The target is a phage protein from Eubacteriales.

Target sequence: MDKYDKELLKKIDSGEELTRSELCDIIFEFEIERKDGGNRRWSRSVTTISKIGDRYFSTTWEEGLTEYQENEYYYQPVEVEKKTYEKTITVNEWVPVNQESEDK

Starting nanobody, numbered sequentially along the chain: QVKLEESGGGLVQAGRSLRLSCAASEHTRSVGRLGWFRQAPGKERESVAVIRIYDGRISYADSVKGRFTISRDNAKKTLYLQMNSLKPEDTAVYYCAALRGRNTDLASWGQGTQVTVSS

In silico complex, binder last:
Amino acid sequence: MDKYDKELLKKIDSGEELTRSELCDIIFEFEIERKDGGNRRWSRSVTTISKIGDRYFSTTWEEGLTEYQENEYYYQPVEVEKKTYEKTITVNEWVPVNQESEDK
Amino acid sequence: QVKLEESGGGLVQAGRSLRLSCAASEHTRSVGRLGWFRQAPGKERESVAVIRIYDGRISYADSVKGRFTISRDNAKKTLYLQMNSLKPEDTAVYYCAALRGRNTDLASWGQGTQVTVSS
């Protein structure tokens, strides 16, 4: 982890807000994953997961969808951790009473 | 998902110039970096020129500095590589790439365009 990365983490830990340039670095240089929201007329909400050292951050930002709509970076990163759990779902379906009527 | 298509390759004499183009299927504001890579026969793919979309910072391989220029046109969704003073050592398949993150782990690649520089 280089000097810039450490300084960025120190700034986050102190509670000081990151500049636009620093937000772009977190969002784009440290990206490991992203999730897109639904498209609006001119933009969409994007949540990016970034990795800095052994730590993970979630940052939500607005991606411009048109030639003239710029990206907007309104929110600061929030430190997150990955949690994995299993989910059981119940599926209900109607099946034929007799298999000989199955078409191909 | 960004689809990339290179064009402009061909056979050219050493010392001459060539301009490569890469058309993107959509605006590339979300990818972080756009770049050109090349692979010569028997060699690994190497970075040639990369631009960071959000701040415009550009990096070049040492072997092409001063001869090659990367640029882009957001309105046309096109990335360019102007290659001047071409050398036989520049002979390679050139690839356009859209990069997320620091390494090429999240890259989308074009199919490549052949550049052959004759002595």
């Amino acid at each position: 982890m280089d000097k810039y990365d450490k300084e960025l983490l120190k700034k986050i830990d102190s509670g000081e807000e990151l500049t636009r340039s620093e937000l772009c670095d977190i969002i784009f240089e440290f990206e490991i994953e992203r999730k897109d929201g639904g498209n609006r007329r001119w933009s969409r909400s994007v949540t990016t997961i970034s990795k800095i050292g052994d730590r993970y951050f979630s940052t939500t930002w607005e991606e411009g969808l048109t030639e003239y709509q710029e990206n907007e970076y309104y929110y600061q990163p929030v430190e997150v951790e990955k949690k994995t759990y299993e989910k059981t779902i119940t599926v209900n379906e109607w099946v034929p009473v007799n298999q000989e009527s199955e078409d191909k | 998902q960004v689809k990339l298509e290179e064009s402009g390759g061909g056979l050219v004499q050493a010392g001459r110039s060539l301009r490569l183009s890469c058309a993107a299927s959509e605006h590339t504001r979300s990818v972080g970096r756009l770049g050109w890579f090349r692979q010569a026969p028997g060699k690994e793919r190497e970075s040639v020129a990369v631009i960071r979309i959000y701040d415009g910072r550009i990096s070049y391989a040492d072997s092409v500095k001063g001869r090659f220029t990367i640029s882009r046109d957001n309105a046309k969704k096109t990335l360019y590589l102007q290659m001047n003073s071409l050398k036989p050592e520049d002979t390679a398949v050139y690839y356009c790439a859209a990069l997320r993150g620091r390494n090429t782990d999240l890259a989308s690649w074009g199919q490549g365009t052949q550049v052959t520089v004759s002595s």

All structures and binding effects described here come from computational prediction, and none has been measured.

The first candidate makes the change S30->R in CDR1 of the starting nanobody, our initial template, and is predicted to be deleterious. In the template, S30 hydrogen-bonds to the target's R34 and E63 through both its backbone and its hydroxyl. With arginine, the complex cannot be modelled reliably. A long cation might suit the glutamate but sit uneasily beside R34, though without a dependable structure that is conjecture. The template keeps its serine.

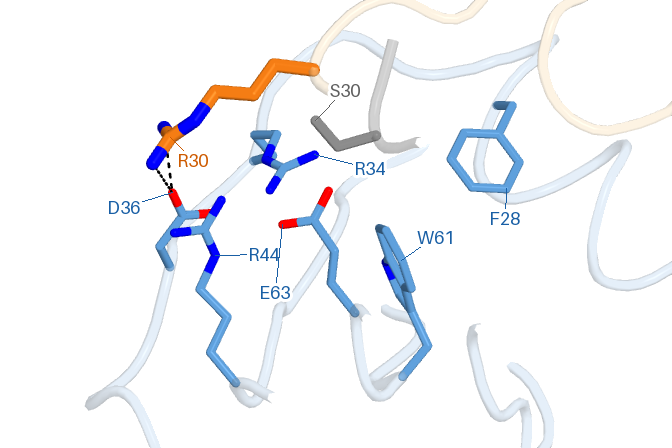
The binder's S30->R, with the old side chain in gray, the new one in orange, and target residues including R34, D36, R44 and E63 in blue. These views use one predicted model apiece and draw its polar contacts as dashes; the text goes by what most predictions agree on, which may be fewer bonds.

Combining R33->T in CDR1, R52->S in CDR2 and R100->G in CDR3 is predicted to diminish binding sharply. These arginines form salt bridges with the target's E29, D25 and E31, respectively, and the candidate finds no convincing placement without them. Stripping positive charge from loops that face an acidic surface is the likely cause, although the loss cannot be apportioned among the changes.

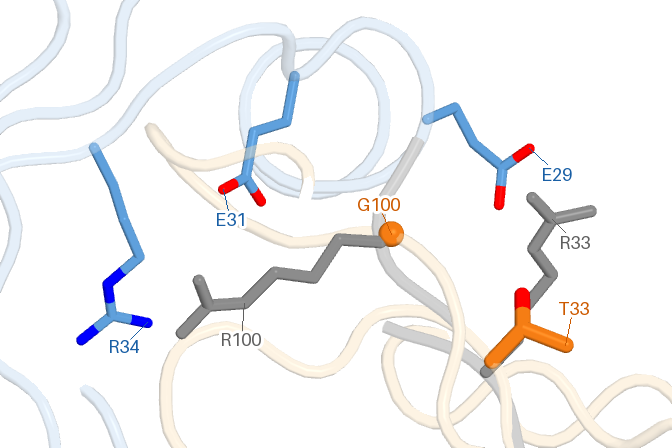
R100->G and R33->T, overlaid on the template's pose, with target residues E29, E31 and R34.

R100->D on its own is predicted to be strongly deleterious. The binder's R100 lies against the target's E31 and R34, pairing with the former while tolerating the like charge of the latter. One could imagine an aspartate pairing with R34 instead, but no well-defined complex emerges. I infer that the bridge to E31 and the packing of the long side chain outweigh any repulsion from R34.

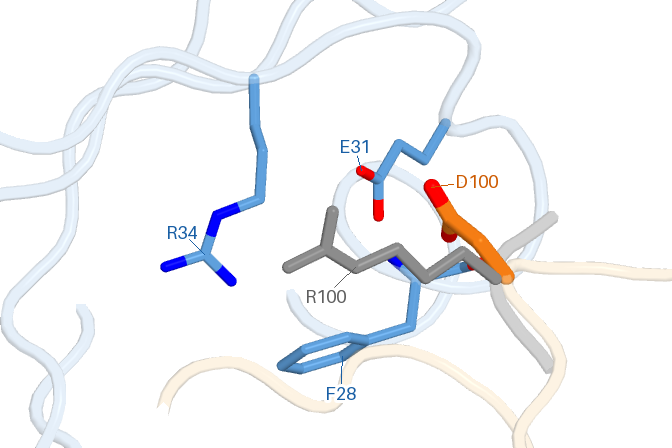
R100->D, overlaid on the template's pose, with target residues F28, E31 and R34.

Further along CDR3, R102->K is predicted to be neutral. Lysine does what arginine does here, forming a salt bridge with the target's D5, keeping the main-chain hydrogen bond to E29 and resting on F30, and it adds some packing against E29. Elsewhere, the binder's S30 gains contact with the target's W61 and loses a hydrogen bond to R34. Either long cation seems to serve, and the template is unchanged.

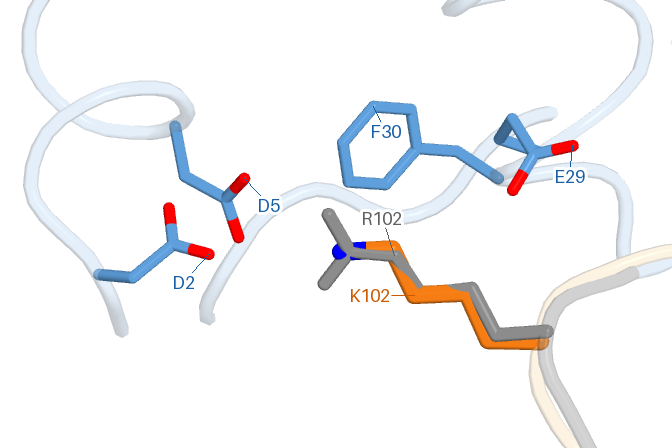
R102->K with the target's D2, D5, E29 and F30.

The CDR2 change I53->T leaves predicted binding about where it is and is not adopted. Neither isoleucine nor the smaller, more polar threonine makes lasting contact with the target. In CDR1, S30 picks up packing against the target's W61 while R29 loses its packing against the target's N71, with no evident net effect.

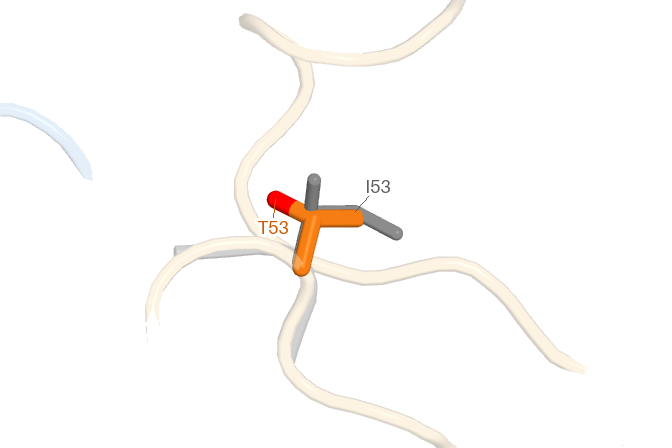
I53->T, with no target residue near enough to draw.

R102->L is predicted to diminish binding. Leucine could in principle preserve the packing against the target's F30, but it cannot form the salt bridge to D5, and the candidate's placement becomes uncertain. Set beside the lysine result, this suggests that the position prefers a flexible, positively charged side chain to a branched hydrophobic one.

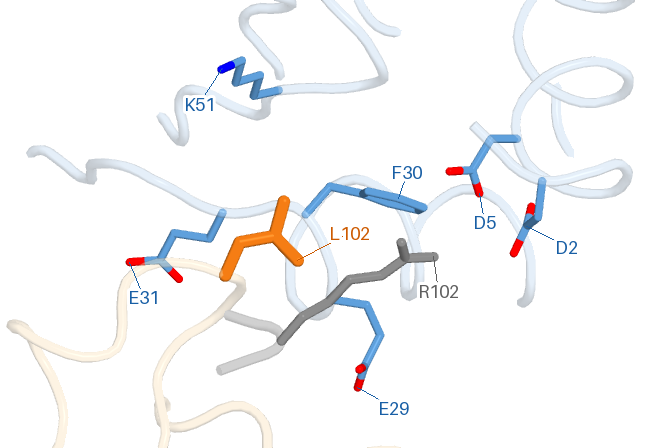
R102->L with target residues including D5, E29, F30 and E31.

A candidate carrying S30->N, V31->I and Y54->S is predicted to be deleterious. In the template, Y54 lays its ring against the target's C24, F28 and E29 and hydrogen-bonds to D25 and E29, a span that serine is too small to cover. Asparagine may also disturb the hydrogen bonds of the binder's S30, whereas V31 has no persistent contact to lose. The new contacts are unresolved, and no single change can be blamed.

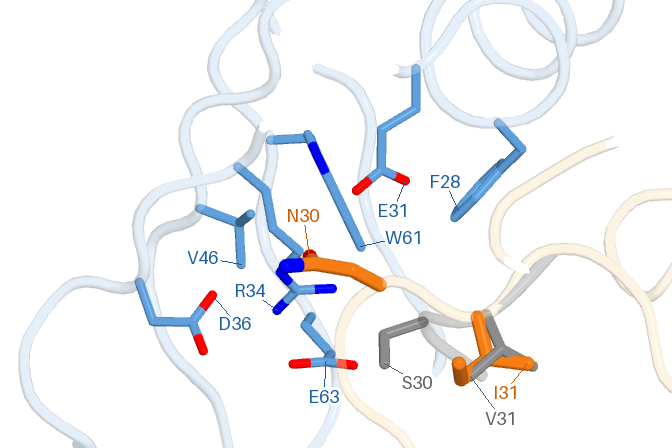
S30->N and V31->I, overlaid on the template's pose, with target residues including F28, R34, W61 and E63.

G32->S in CDR1 is predicted to diminish binding. The glycine only grazes the target's F28, and with serine there is no trustworthy bound structure. So slight a contact does not explain the result. There may be too little room for a side chain, or the loop may need a backbone conformation that glycine adopts more easily.

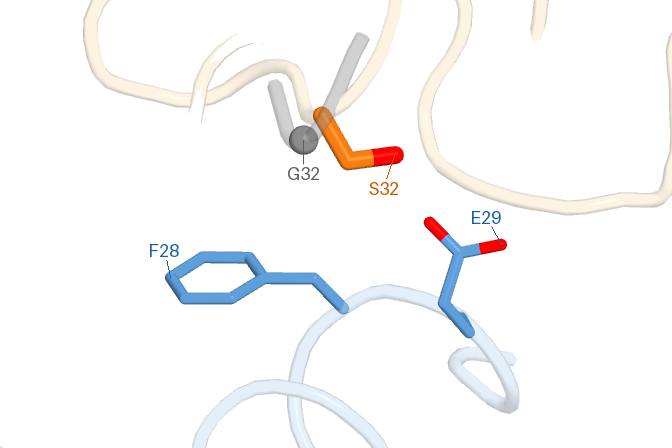
G32->S with the target's F28 and E29.

For N103->G in CDR3, the predicted effect is neutral. Neither residue engages the target steadily. The binder's R29 loses its packing against the target's N71, and S30 loses a hydrogen bond to the target's R34, apparently at little cost. The starting nanobody remains the template.

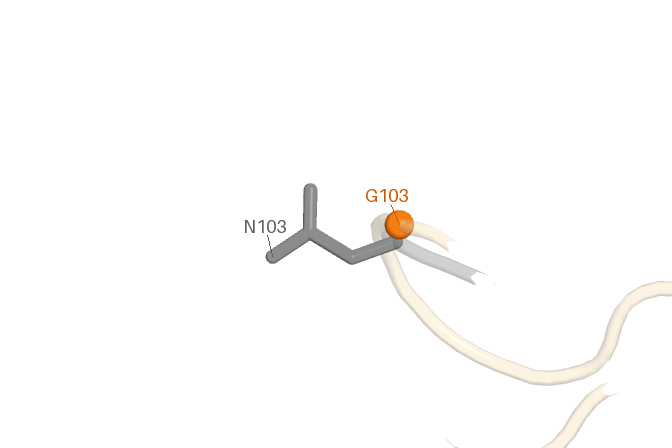
N103->G, with no target residue within drawing range.

Together, R33->Y, Y54->K and R100->D are predicted to be severely deleterious. They remove the salt bridges to the target's E29 and E31 and the aromatic ring that covers C24 and F28, and no reliable arrangement takes their place. Since R100->D is very damaging alone, this candidate tells us little about the other two changes.

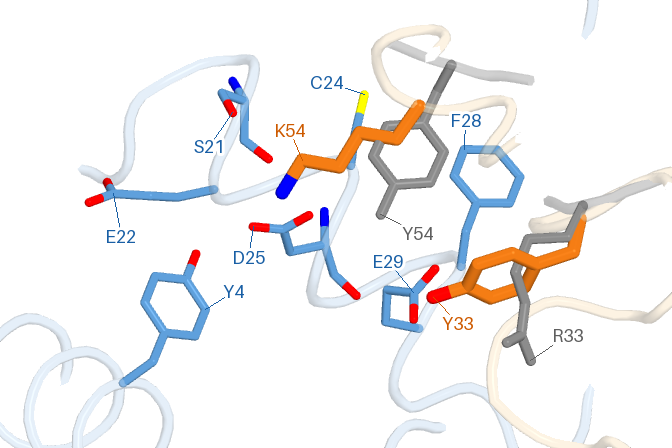
Y54->K and R33->Y, overlaid on the template's pose, with target residues including C24, D25, F28 and E29.

The combination of R52->I, Y54->M and R102->V is predicted to diminish binding greatly. These hydrophobic side chains cannot reproduce the arginines' salt bridges to the target's D25 and D5, or the tyrosine's hydrogen bonds to D25 and E29. The modelled complex is poorly defined, plausibly because covering carboxylates without giving them polar partners is costly.

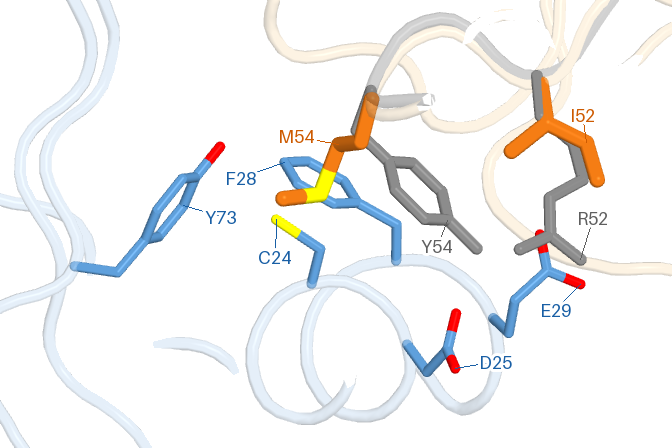
Y54->M and R52->I, overlaid on the template's pose, with target residues including C24, D25, F28 and E29.

L99->I in CDR3 is predicted to be neutral. Neither isomer holds a contact with the target, and the rest of the interface is undisturbed, as one might expect when size and hydrophobicity are conserved. Leucine stays in the template.

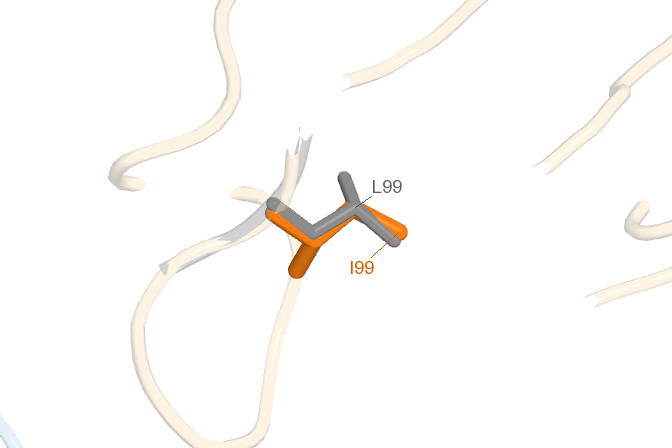
L99->I, with no target residue close enough to show.

With H27->N, S30->D and G101->Y, the prediction is strongly deleterious. In the template, H27 rests against the target's E67, S30 hydrogen-bonds to R34 and E63, and G101 makes a backbone-to-backbone hydrogen bond with F28. The candidate cannot be placed with any certainty. Aspartate may repel E63, and tyrosine may be too bulky where the two main chains meet, but these effects are not separated here.

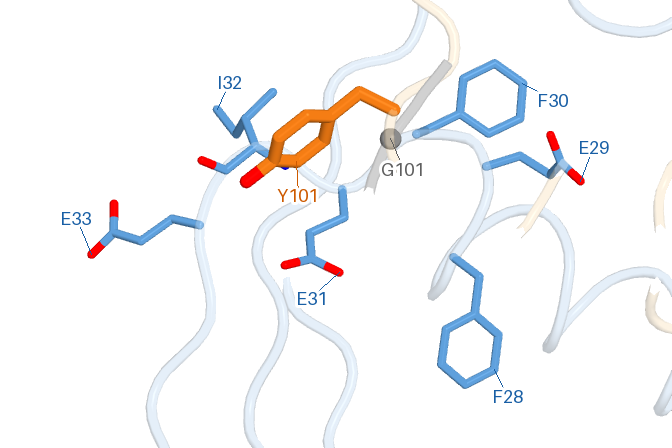
G101->Y with the target's residues F28 through E33.

Bringing together I53->T, R102->K and N103->G is predicted to boost binding, and this candidate becomes the template. K102 retains the arginine's interactions with the target's D5, E29 and F30, while T53 and G103 make no steady contact. The gains appear in CDR1: H27 packs against the target's E63, the backbone of R29 hydrogen-bonds to N71, and S30 meets W61. Each change is neutral alone, so the benefit belongs to the combination, perhaps through a small adjustment in how the loops settle on the target.

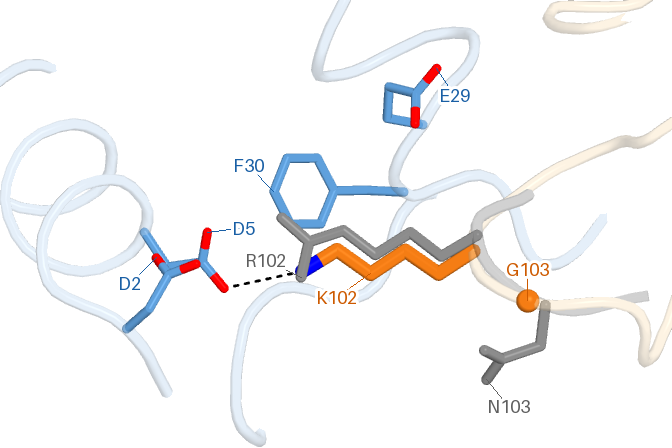
R102->K and N103->G with the target's D2, D5, E29 and F30.

On this new template, S30->R is predicted to be beneficial, and it is carried forward. The serine's side-chain hydrogen bonds and its contact with the target's W61 give way to salt bridges with D36 and E63, packing against E63, and a hydrogen bond from the binder's backbone to R34. Reaching these carboxylates seems to compensate for the nearby positive charges of the target's R34 and R44. The binder's E26 also gains a salt bridge to R44, H27 moves its packing from the target's E63 to T66, and Y54 gives up its hydrogen bond to E29. The same change is deleterious in the starting nanobody, so its value depends on the background, possibly because the intervening changes position CDR1 to accommodate the arginine.

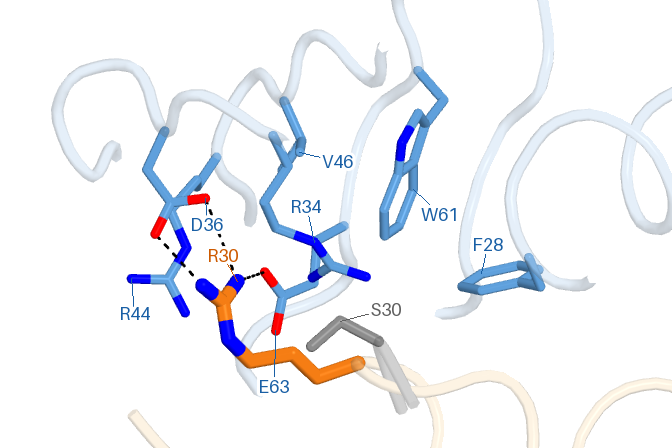
S30->R with target residues including R34, D36, R44, W61 and E63.

T28->L, also in CDR1, is predicted to boost binding and joins the template. Neither threonine nor leucine has a stable contact with the target, but the neighbouring H27 now packs against the target's L65 and hydrogen-bonds to its backbone. The effect looks indirect, with leucine perhaps favoring a loop shape that presents the histidine better.

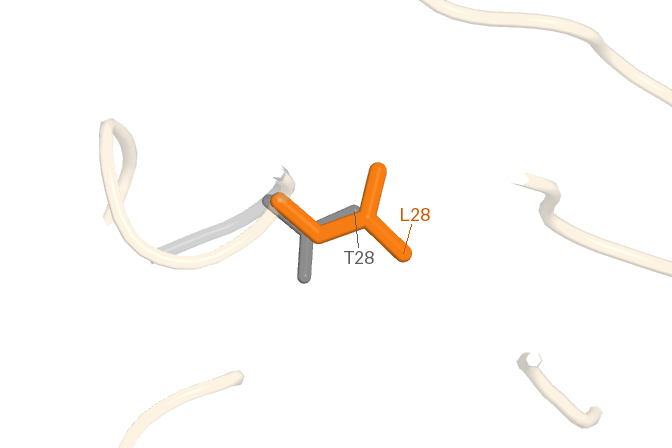
T28->L, with no target residue near enough to appear.

A candidate with R29->E, R52->N and G101->T is predicted to be highly deleterious. In the current template, R29 hydrogen-bonds to the target's backbone at G64, T66, E67 and Q69 and lies against G64, E70 and N71. A guanidinium group is well suited to donating hydrogen bonds to a loop's carbonyls, which glutamate cannot do. Asparagine also forfeits the salt bridge to the target's D25, and threonine adds a branched side chain near F28. No clear binding mode remains, and any of these changes could contribute.

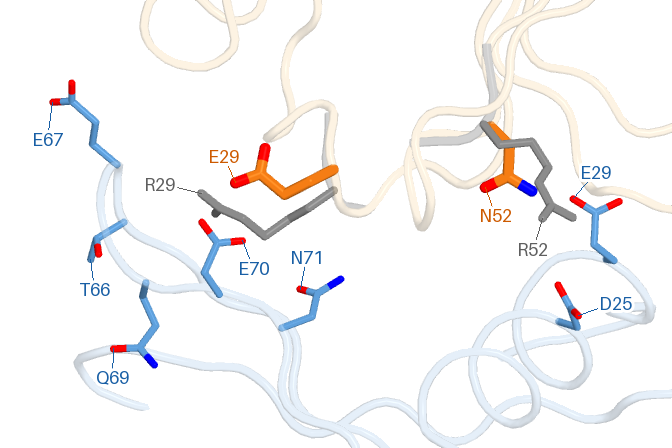
R29->E and R52->N, overlaid on the template's pose, with target residues including D25, T66, E67, Q69 and N71.

G101->D alone is predicted to diminish binding steeply. Glycine brings the CDR3 main chain close enough to hydrogen-bond with the backbone of the target's F28, whereas the aspartate candidate has no dependable placement. Crowding or backbone strain would be consistent with this result and with the candidates containing tyrosine or threonine here. A negative charge near the target's E29 and E31 may add to the penalty.

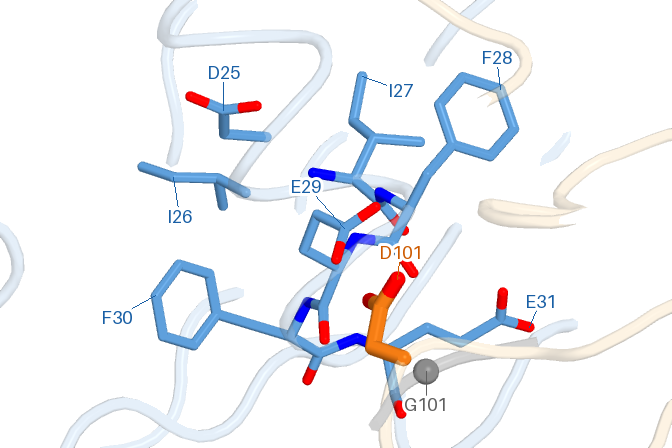
G101->D, overlaid on the template's pose, with the target's residues D25 through E31.

L106->T in CDR3 is predicted to be strongly deleterious. Leucine makes a hydrophobic contact with the target's I32, which the shorter, more polar threonine does not maintain. Across the interface, the binder's E26 loses its salt bridge to the target's R44, along with its proximity to the like-charged E63. That distant effect suggests that the leucine helps hold the whole nanobody in position.

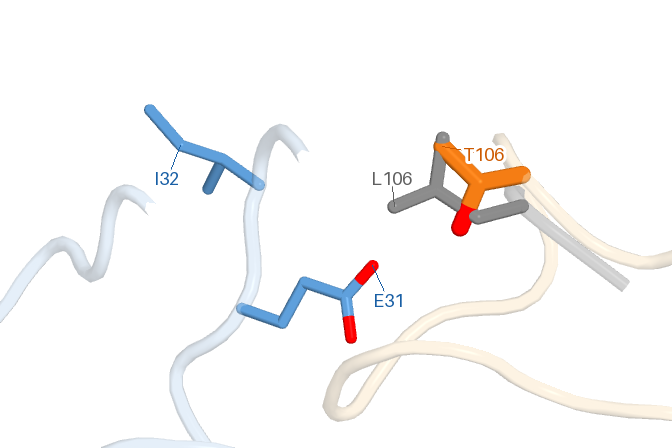
L106->T with the target's E31 and I32.

The best design overall carries T28->L, S30->R, I53->T, R102->K and N103->G. It is predicted to bind far better than the starting nanobody, and its interface is modelled with confidence.

Final sequence: QVKLEESGGGLVQAGRSLRLSCAASEHLRRVGRLGWFRQAPGKERESVAVIRTYDGRISYADSVKGRFTISRDNAKKTLYLQMNSLKPEDTAVYYCAALRGKGTDLASWGQGTQVTVSS

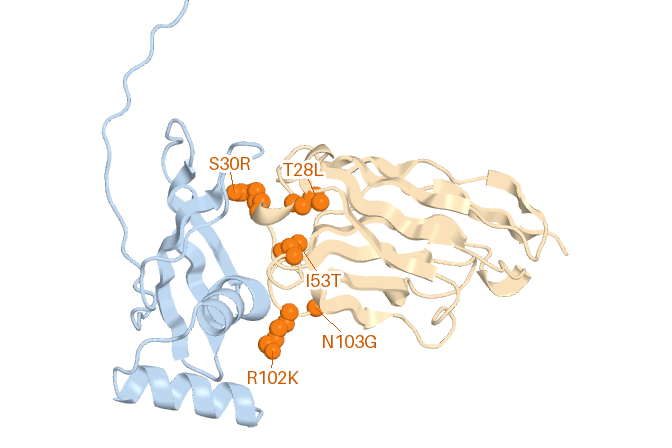
The whole final complex, with the target in pale blue, the binder in pale orange and the side chains that differ from the start as orange spheres.

Against this target, the predictions favor a binder that meets acidic side chains with long, positively charged ones. The binder's R52, R33 and R100 pair with the target's D25, E29 and E31, and R30 reaches D36 and E63, although its benefit is seen only with T53, K102 and G103 in place. At binder position 102, lysine or arginine is preferred to leucine. In the final model, however, K102 keeps only its backbone bond to E29 and its packing against F30, so the bridge to D5 appears dispensable.

The target's loop around L65 to N71 is held largely through its backbone, by the binder's R29 and H27. Leucine at binder position 28 seems to help indirectly, and the framework residue A75 rests against the target's E67. The models also favor an aromatic hydrogen-bonding residue at binder position 54, facing C24, D25 and F28, a leucine at 106 against I32, and glycines at 32 and 101.

The changes to avoid, on these predictions, are replacing the salt-bridging arginines with uncharged residues, adding side chains at those two glycines, making position 106 small and polar, and putting carboxylates at 100 or 101. Negative charge does have a place where it finds a suitable partner, as the binder's E26 does in the target's R44.